A tryptophan in a short helical stretch of the target lies among several side chains of the starting binder. The target is a nuclear transport factor 2 family protein from an unclassified Nocardia, possibly just one domain of it, and the binder is a helical miniprotein of 75 residues.

Target sequence: MTATAQQRADIIDAATRLFWFIDIRDWDAFPGVFAEVVTLDYSSIWGGEPATVTPAQIRADWEKLIGSFDATQHLLGNHLVTVDGDHAELTAVFQAVHILANRFGSPRWTLGGTYRIGLHLVGGQWKVDSMVMTAQWADGNKDILTLASGGQRPAAA

Starting binder: SNVAEKLRLLRRLMRKLRAMVKDSASELMDEMAVARRANAVAQQIIDDPGSSDDQRREARESQAAIKALMFPFAH

Computed backbone of the complex, before any changes:
């Protein structure tokens, strides 16, 4: 179904808030973007089936990982929105830039791909209930991912 | 047996993936292809009625290890 202009604006705003809270590290506000139960599908990366999780579980994993970088920026664009009653789907392209200062190379690593985000209305607000990420390319210094995955900031020591 | 062959393949794919993740020159798309293949082989072992409990446990542990290795890309 074709979304109204207002529905499109509200749905893009919901997805925008998701990545905005990640990048500004507002982990108190972050869980409120989601419905109670969320399907995460990162099978383009590791195969298998989507995972069913809660916002608290998403926060726990992502706060640790994102906090390991000096900065992150998720830039989304080319939004397409469809609506069917109180359910919606948004597709977008993304580039996620990661910065970690280190002694050996560039501080930057970037992942590019697409998201398909499912949403539904809860109390008049669009809440994210599914995310499908398809990784398409990466560029930059992969070593910062190894440094970040340890959960410690090497420069802060 | 067929399960034993799958498990040998799974172990080889897991060694390859671990080496690729540590290799600065390794490309994400190649790592993902190996990760997906390892996951699929692990699932075949899990689903095979001929697998032992130990074989299924190793396959499930491999799937968890794949997610842990690849998690930095999943956000």
């Amino acid at each position: 179904m074709t979304a109204t202009a207002q529905q499109r604006a509200d749905i893009i705003d919901a997805a925008t808030r998701l990545f905005w809270f990640i990048d500004i590290r507002d982990w108190d506000a972050f869980p409120g973007v989601f419905a109670e139960v969320v399907t995460l599908d990162y099978s383009s990366i590791w195969g298998g089936e989507p995972a069913t999780v809660t916002p608290a579980q998403i926060r726990a994993d992502w706060e640790k990982l994102i906090g390991s970088f000096d900065a992150t920026q998720h830039l989304l664009g080319n939004h397409l929105v469809t609506v069917d009653g109180d359910h919606a789907e948004l597709t977008a392209v993304f580039q996620a830039v990661h910065i970690l200062a280190n002694r050996f190379g560039s501080p930057r690593w970037t992942l590019g791909g697409t998201y398909r985000i499912g949403l539904h209305l809860v109390g008049g607000q669009w809440k994210v209930d599914s995310m499908v990420m398809t990784a398409q390319w990466a560029d930059g210094n992969k070593d910062i991912l190894t440094l970040a995955s340890g959960g410690q900031r090497p420069a802060a020591a | 047996s067929n399960v034993a062959e799958k498990l040998r393949l799974l172990r080889r794919l897991m060694r390859k993936l671990r080496a690729m993740v540590k290799d600065s020159a390794s490309e994400l798309m190649d790592e993902m292809a190996v990760a997906r293949r390892a996951n699929a082989v692990a699932q075949q072992i899990i689903d095979d009625p001929g697998s032992s409990d130990d074989q299924r446990r190793e396959a499930r542990e491999s799937q968890a290890a794949i997610k842990a290795l690849m998690f930095p890309f999943a956000h």

All structures and binding outcomes here are computed estimates, and none has been measured. Each variant puts a substitution into the baseline, the best binder so far, and is compared with it.

Problem. How does L28Q, in the binder's second helix, stack up against the baseline?

Solution. Far behind it in predicted binding. L28 rests against the target's A138, and with glutamine the model finds no reliable binding arrangement. A polar amide is probably a poor partner for alanine's methyl group.

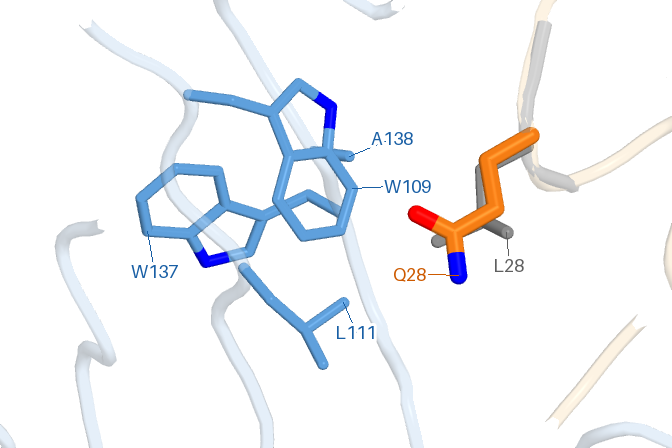
L28Q overlaid on the baseline pose near target W109, L111, W137 and A138, with the old side chain gray, the new one orange and target residues blue. Only one of the repeated predictions is pictured each time, with dashes for its possible hydrogen bonds; a bond that most other predictions lack is treated as absent in the text.

Problem. Is R36L, in the second helix, bad news for predicted binding?

Solution. Yes, very bad news. R36 hydrogen-bonds to the backbone of target S44 and lies against W46, the tryptophan introduced above, and G47. The variant cannot be docked with confidence. Leucine's side chain cannot donate that hydrogen bond, which may explain the loss.

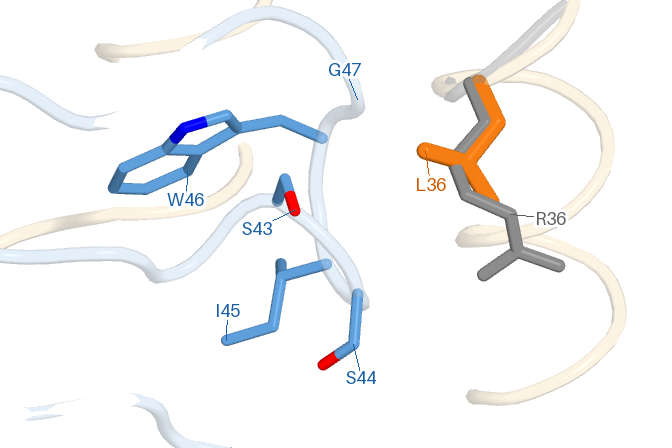
R36L overlaid on the baseline pose beside target S44, W46 and G47.

Problem. If R36S were built, would it be expected to beat the baseline?

Solution. Probably not; it is predicted to fall far short, again without a dependable complex. Serine can donate a hydrogen bond but is much shorter than arginine. Together, the two substitutions suggest that reaching the target's S44 backbone takes both length and a polar tip.

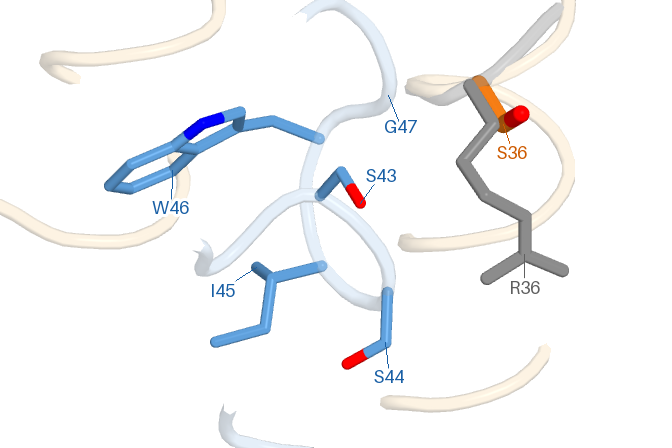
R36S overlaid on the baseline pose beside target S44, W46 and G47.

Problem. Tag the predicted binding of A74K, in the third helix, as better, worse or a tie.

Solution. Worse. A74 nestles against target Y42 and W46, whereas lysine only grazes D61. Binder F71 also loses target W62, and binder H75 loses its packing on H98 and its backbone hydrogen bond to Y115. A long, charged chain seems to fit this aromatic corner badly and unsettle its neighbours.

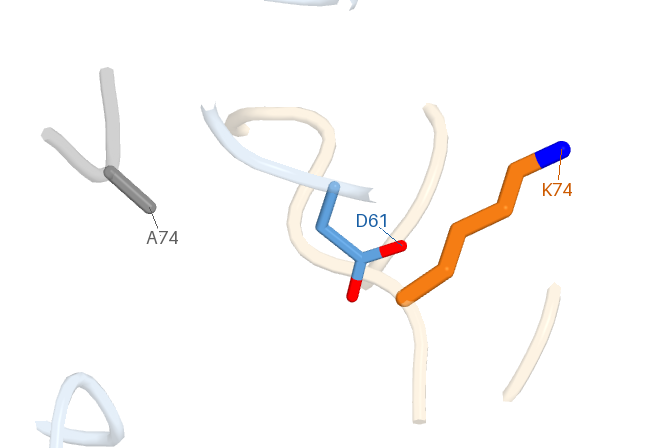
A74K near target D61, with the old binder overlaid on the new pose.

Problem. Summarise the predicted consequence of K67V, in the third helix.

Solution. Sharply reduced binding. K67 lies against target W46, and valine leaves the binder's placement uncertain. Lysine can lay its long chain along an indole ring and bring a positive charge near it; short, branched valine can do neither.

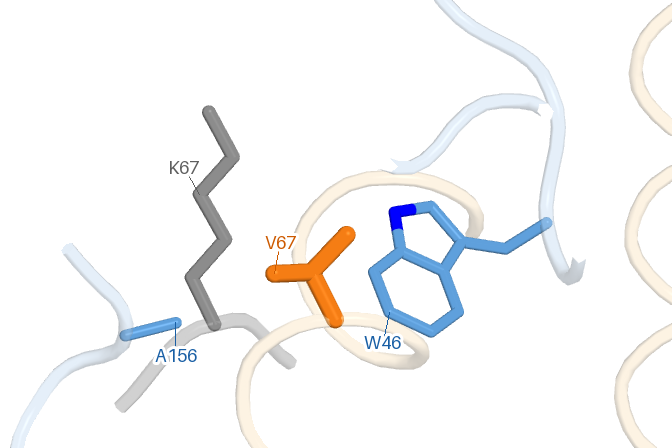
K67V with target W46 and A156.

Problem. True or false: D23W, in the loop after the first helix, is predicted to bind about as well as the baseline.

Solution. False; it is predicted to bind far worse, with no trustworthy pose. D23 hydrogen-bonds to target K142 through backbone, a bond tryptophan could in principle keep, so the contact alone does not explain the result. Aspartate may help shape the loop, or the bulky ring may crowd it.

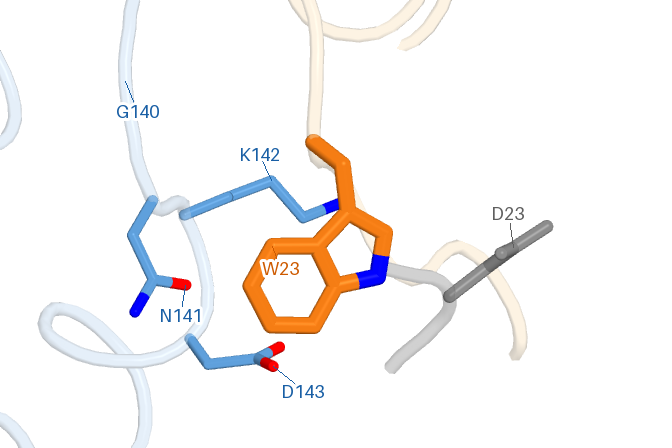
D23W overlaid on the baseline pose near target N141, K142 and D143.

Problem. Where does K67E stand against the baseline?

Solution. Far behind in predicted binding. The model cannot settle on a complex once glutamate replaces the lysine beside target W46. Glutamate keeps some of the length but reverses the charge, which is likely unwelcome next to an electron-rich ring.

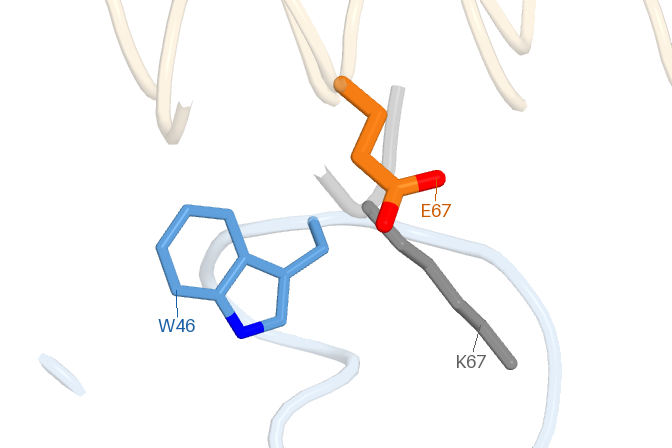
K67E beside target W46.

Problem. Is E31K, in the second helix, expected to harm binding?

Solution. Yes, severely. E31 forms a salt bridge with target K142, and the variant has no convincing bound arrangement. The likely cause is that an attracting pair becomes two positive charges, at a target lysine that also hydrogen-bonds with binder M20, D23 and S26.

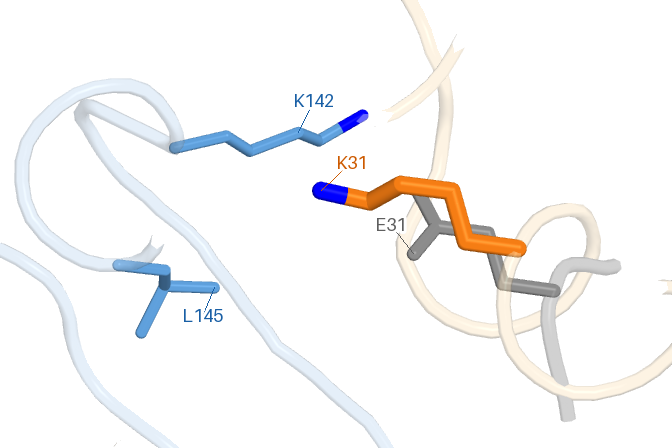
E31K near target K142 and L145.

Problem. Would K67A, if made, be expected to outperform the baseline?

Solution. Probably not; it is predicted to fall far short and cannot be placed reliably. Alanine suits helices and brings neither branching nor negative charge, so the simplest reading of all three substitutions is that lysine itself contributes something beside target W46, perhaps its reach and positive charge together.

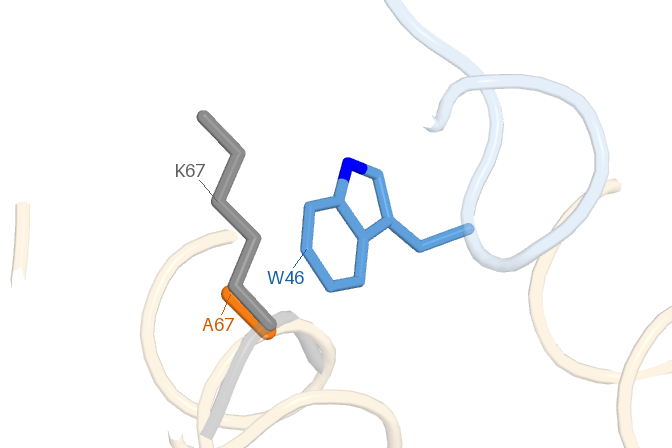
K67A overlaid on the baseline pose beside target W46.

Problem. Is F73E, in the third helix, predicted to be better, worse or a tie?

Solution. Worse, by a wide margin. F73 sits against target I45, W109 and L145, and glutamate yields no credible complex. Putting a carboxylate among these nonpolar groups probably costs both the ring's packing and the charge's hydration.

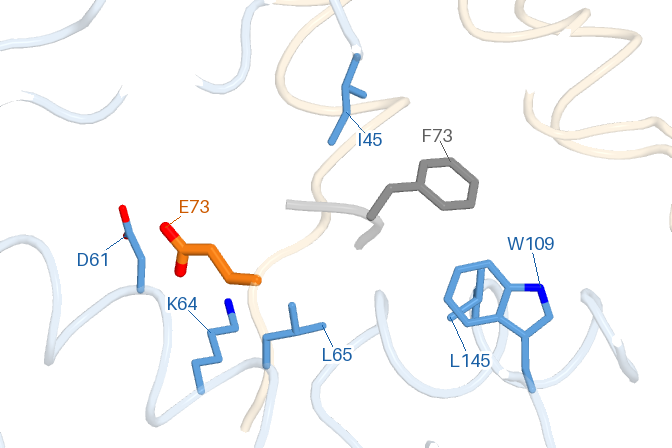
F73E overlaid on the baseline pose near target I45, W109 and L145.

Problem. Sum up the predicted effect of V34T, in the second helix.

Solution. Essentially unaltered binding. Neither valine nor threonine makes a persistent contact with the target. The two are similar in shape, and a hydroxyl away from the interface apparently matters little.

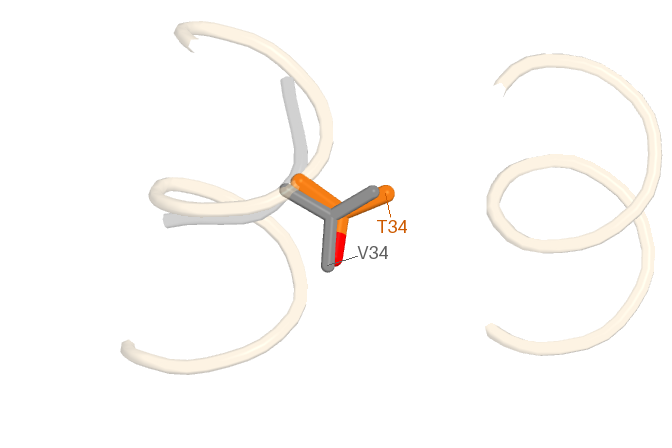
V34T, with no target residue close enough to be drawn.

Problem. True or false: F71W, in the third helix, and the baseline have about equal predicted binding.

Solution. False; the variant is predicted to bind better. F71 touches target D61, W62 and L65, and tryptophan keeps these while also reaching W46. The larger ring plausibly fills the space between the target's two tryptophans more fully.

Nearby contacts shift too. Binder F73 trades target I45 for K142, binder A74 picks up I45, and binder R36 leaves W46. Binder H75 stops packing on target H98 and gains a backbone hydrogen bond to it. F71W joins the baseline.

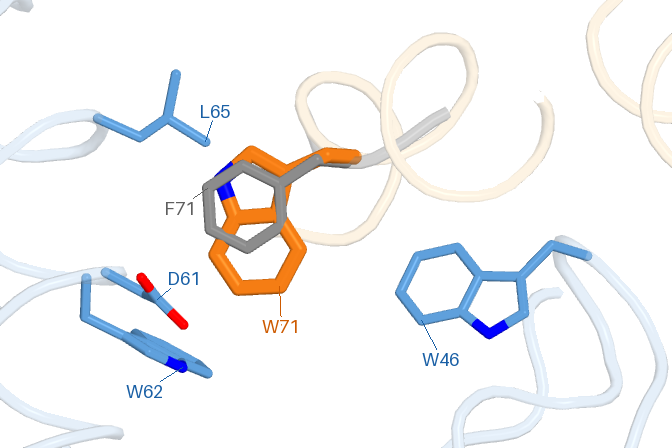
F71W among target W46, D61, W62 and L65.

Problem. How does H75L, at the binder's C-terminus, compare with the baseline?

Solution. It comes out ahead in predicted binding. Histidine here touches target W62 and L65; leucine keeps both and adds Y42 and I66. The backbone hydrogen bonds to target H74 and H98 survive. This largely hydrophobic pocket seems to prefer a nonpolar side chain to a polar imidazole.

Elsewhere, binder L28 gains target W109, while binder A74 loses Y42 and I45. The baseline now carries F71W+H75L.

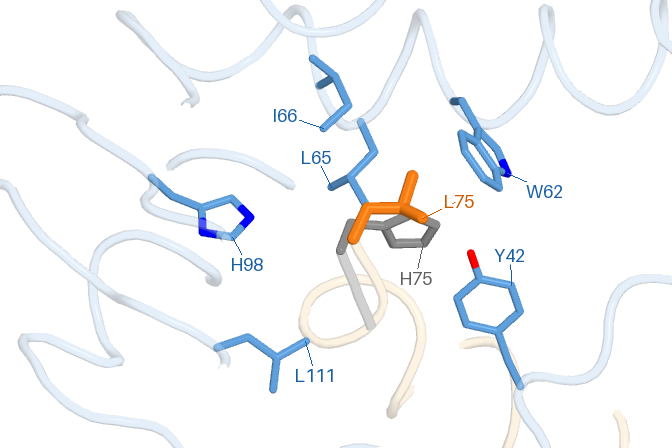
H75L among target Y42, W62, L65, I66 and H98.

Problem. Does L75F spell trouble for predicted binding?

Solution. No, it is neither good nor bad. Phenylalanine keeps leucine's contacts with target Y42, W62 and I66 and the same backbone hydrogen bonds, exchanging L65 for W46. Binder A74 regains target I45. The pocket appears to accept either hydrophobic shape, and the baseline keeps leucine.

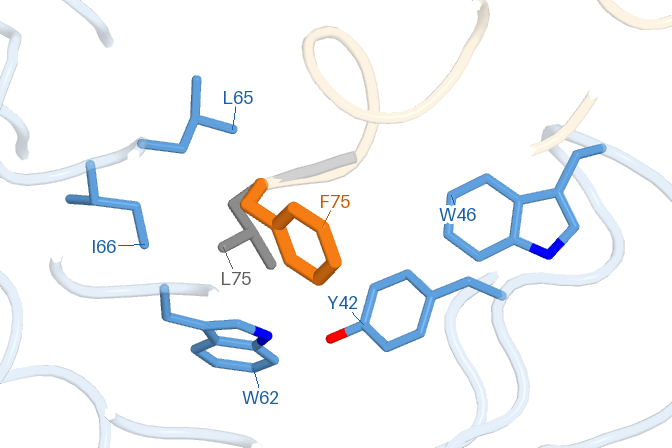
L75F among target Y42, W46, W62, L65 and I66.

Problem. Suppose M32W, in the second helix, were built. Would it be expected to beat the baseline?

Solution. Probably not; it is predicted to fall far short. Tryptophan keeps methionine's contacts with target I45 and A135 and adds L111, while binder L28 gains K142 and R36 regains W46. However, binder M29 loses target A135 and W137, and binder V21 loses its backbone hydrogen bond to K142. The rigid ring may shift the helix where flexible methionine fits, so touching more residues need not help.

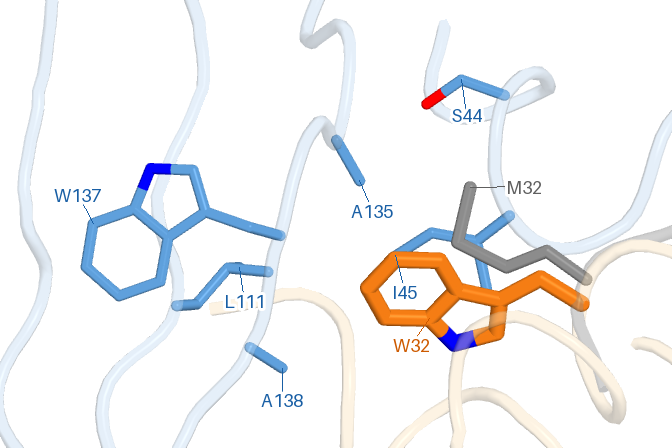
M32W near target I45, L111, A135 and W137.

Problem. Tag the predicted binding of P72F, in the third helix, as better, worse or a tie.

Solution. Worse. In the baseline, P72 touches target S149. Phenylalanine keeps that contact and spreads to L65, S68, F69 and A148. Binder A74 regains target Y42, but binder L75 loses target I66. The contacts do not readily explain the decline; proline may help set the backbone shape that presents the terminal residues.

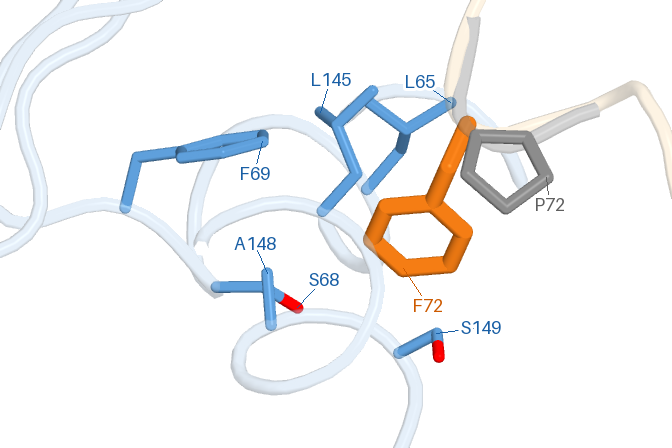
P72F near target L65, S68, F69, A148 and S149.

Problem. Summarise what A74G is predicted to do.

Solution. Reduced binding. Alanine rests on target W46, whereas glycine only brushes Y42, I45, L111, Y115 and M133. Binder P72 gains target L65, and binder R36 shifts its packing from S44 to W46. Glycine removes a methyl group and tends to loosen helices. With the lysine result, this suggests a space suited to a small nonpolar side chain.

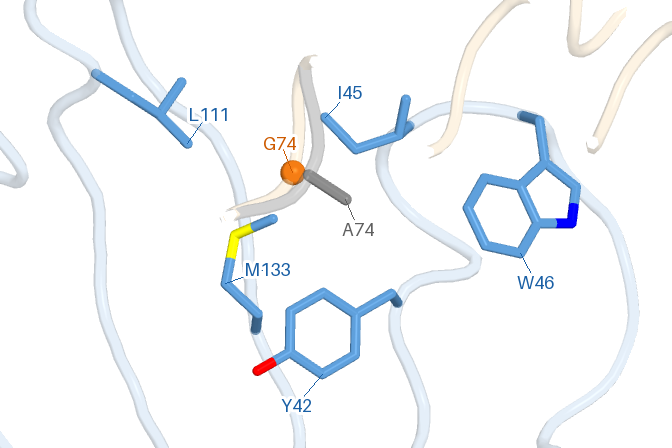
A74G near target Y42, I45, W46, L111 and M133.

The best design overall is F71W+H75L. It is predicted to bind far better than the starting binder, with a confidently modelled interface.

Final binder: SNVAEKLRLLRRLMRKLRAMVKDSASELMDEMAVARRANAVAQQIIDDPGSSDDQRREARESQAAIKALMWPFAL

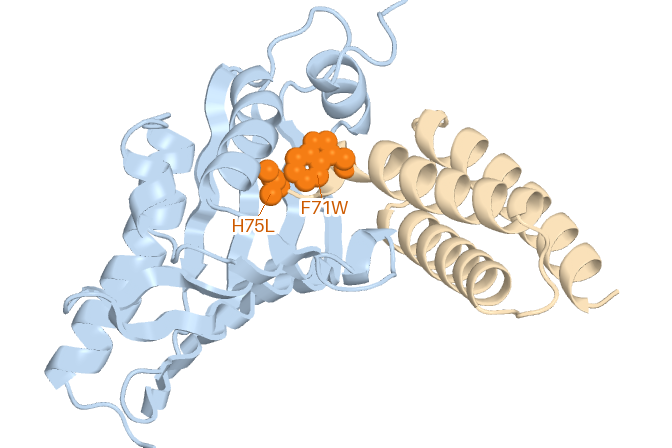
The final complex, with the target pale blue, the binder pale orange and the substituted side chains, W71 and L75, as orange spheres.

The predictions favor a binder that surrounds the target's W46 and fills the hydrophobic pocket beside it. On the binder, that means tryptophan at 71, leucine or phenylalanine at 75, alanine at 74 and lysine at 67, with the untested I66 and M70 also resting on that ring. Binder F73, L28 and M32 supply nonpolar packing around target W109, L145, A138, I45 and A135, and proline is preferred to phenylalanine at 72.

The favored polar anchors are binder R36, reaching the target's S44 backbone, and binder E31 and the D23 loop, both engaging target K142. The predictions argue against polar or charged replacements at binder 28 and 73, charge reversal at 31 or 67, shorter side chains at 36 or 67, lysine or glycine at 74, and tryptophan at 23 or 32. Extra bulk is favored at 71, where the larger ring reaches W46 and keeps its earlier partners.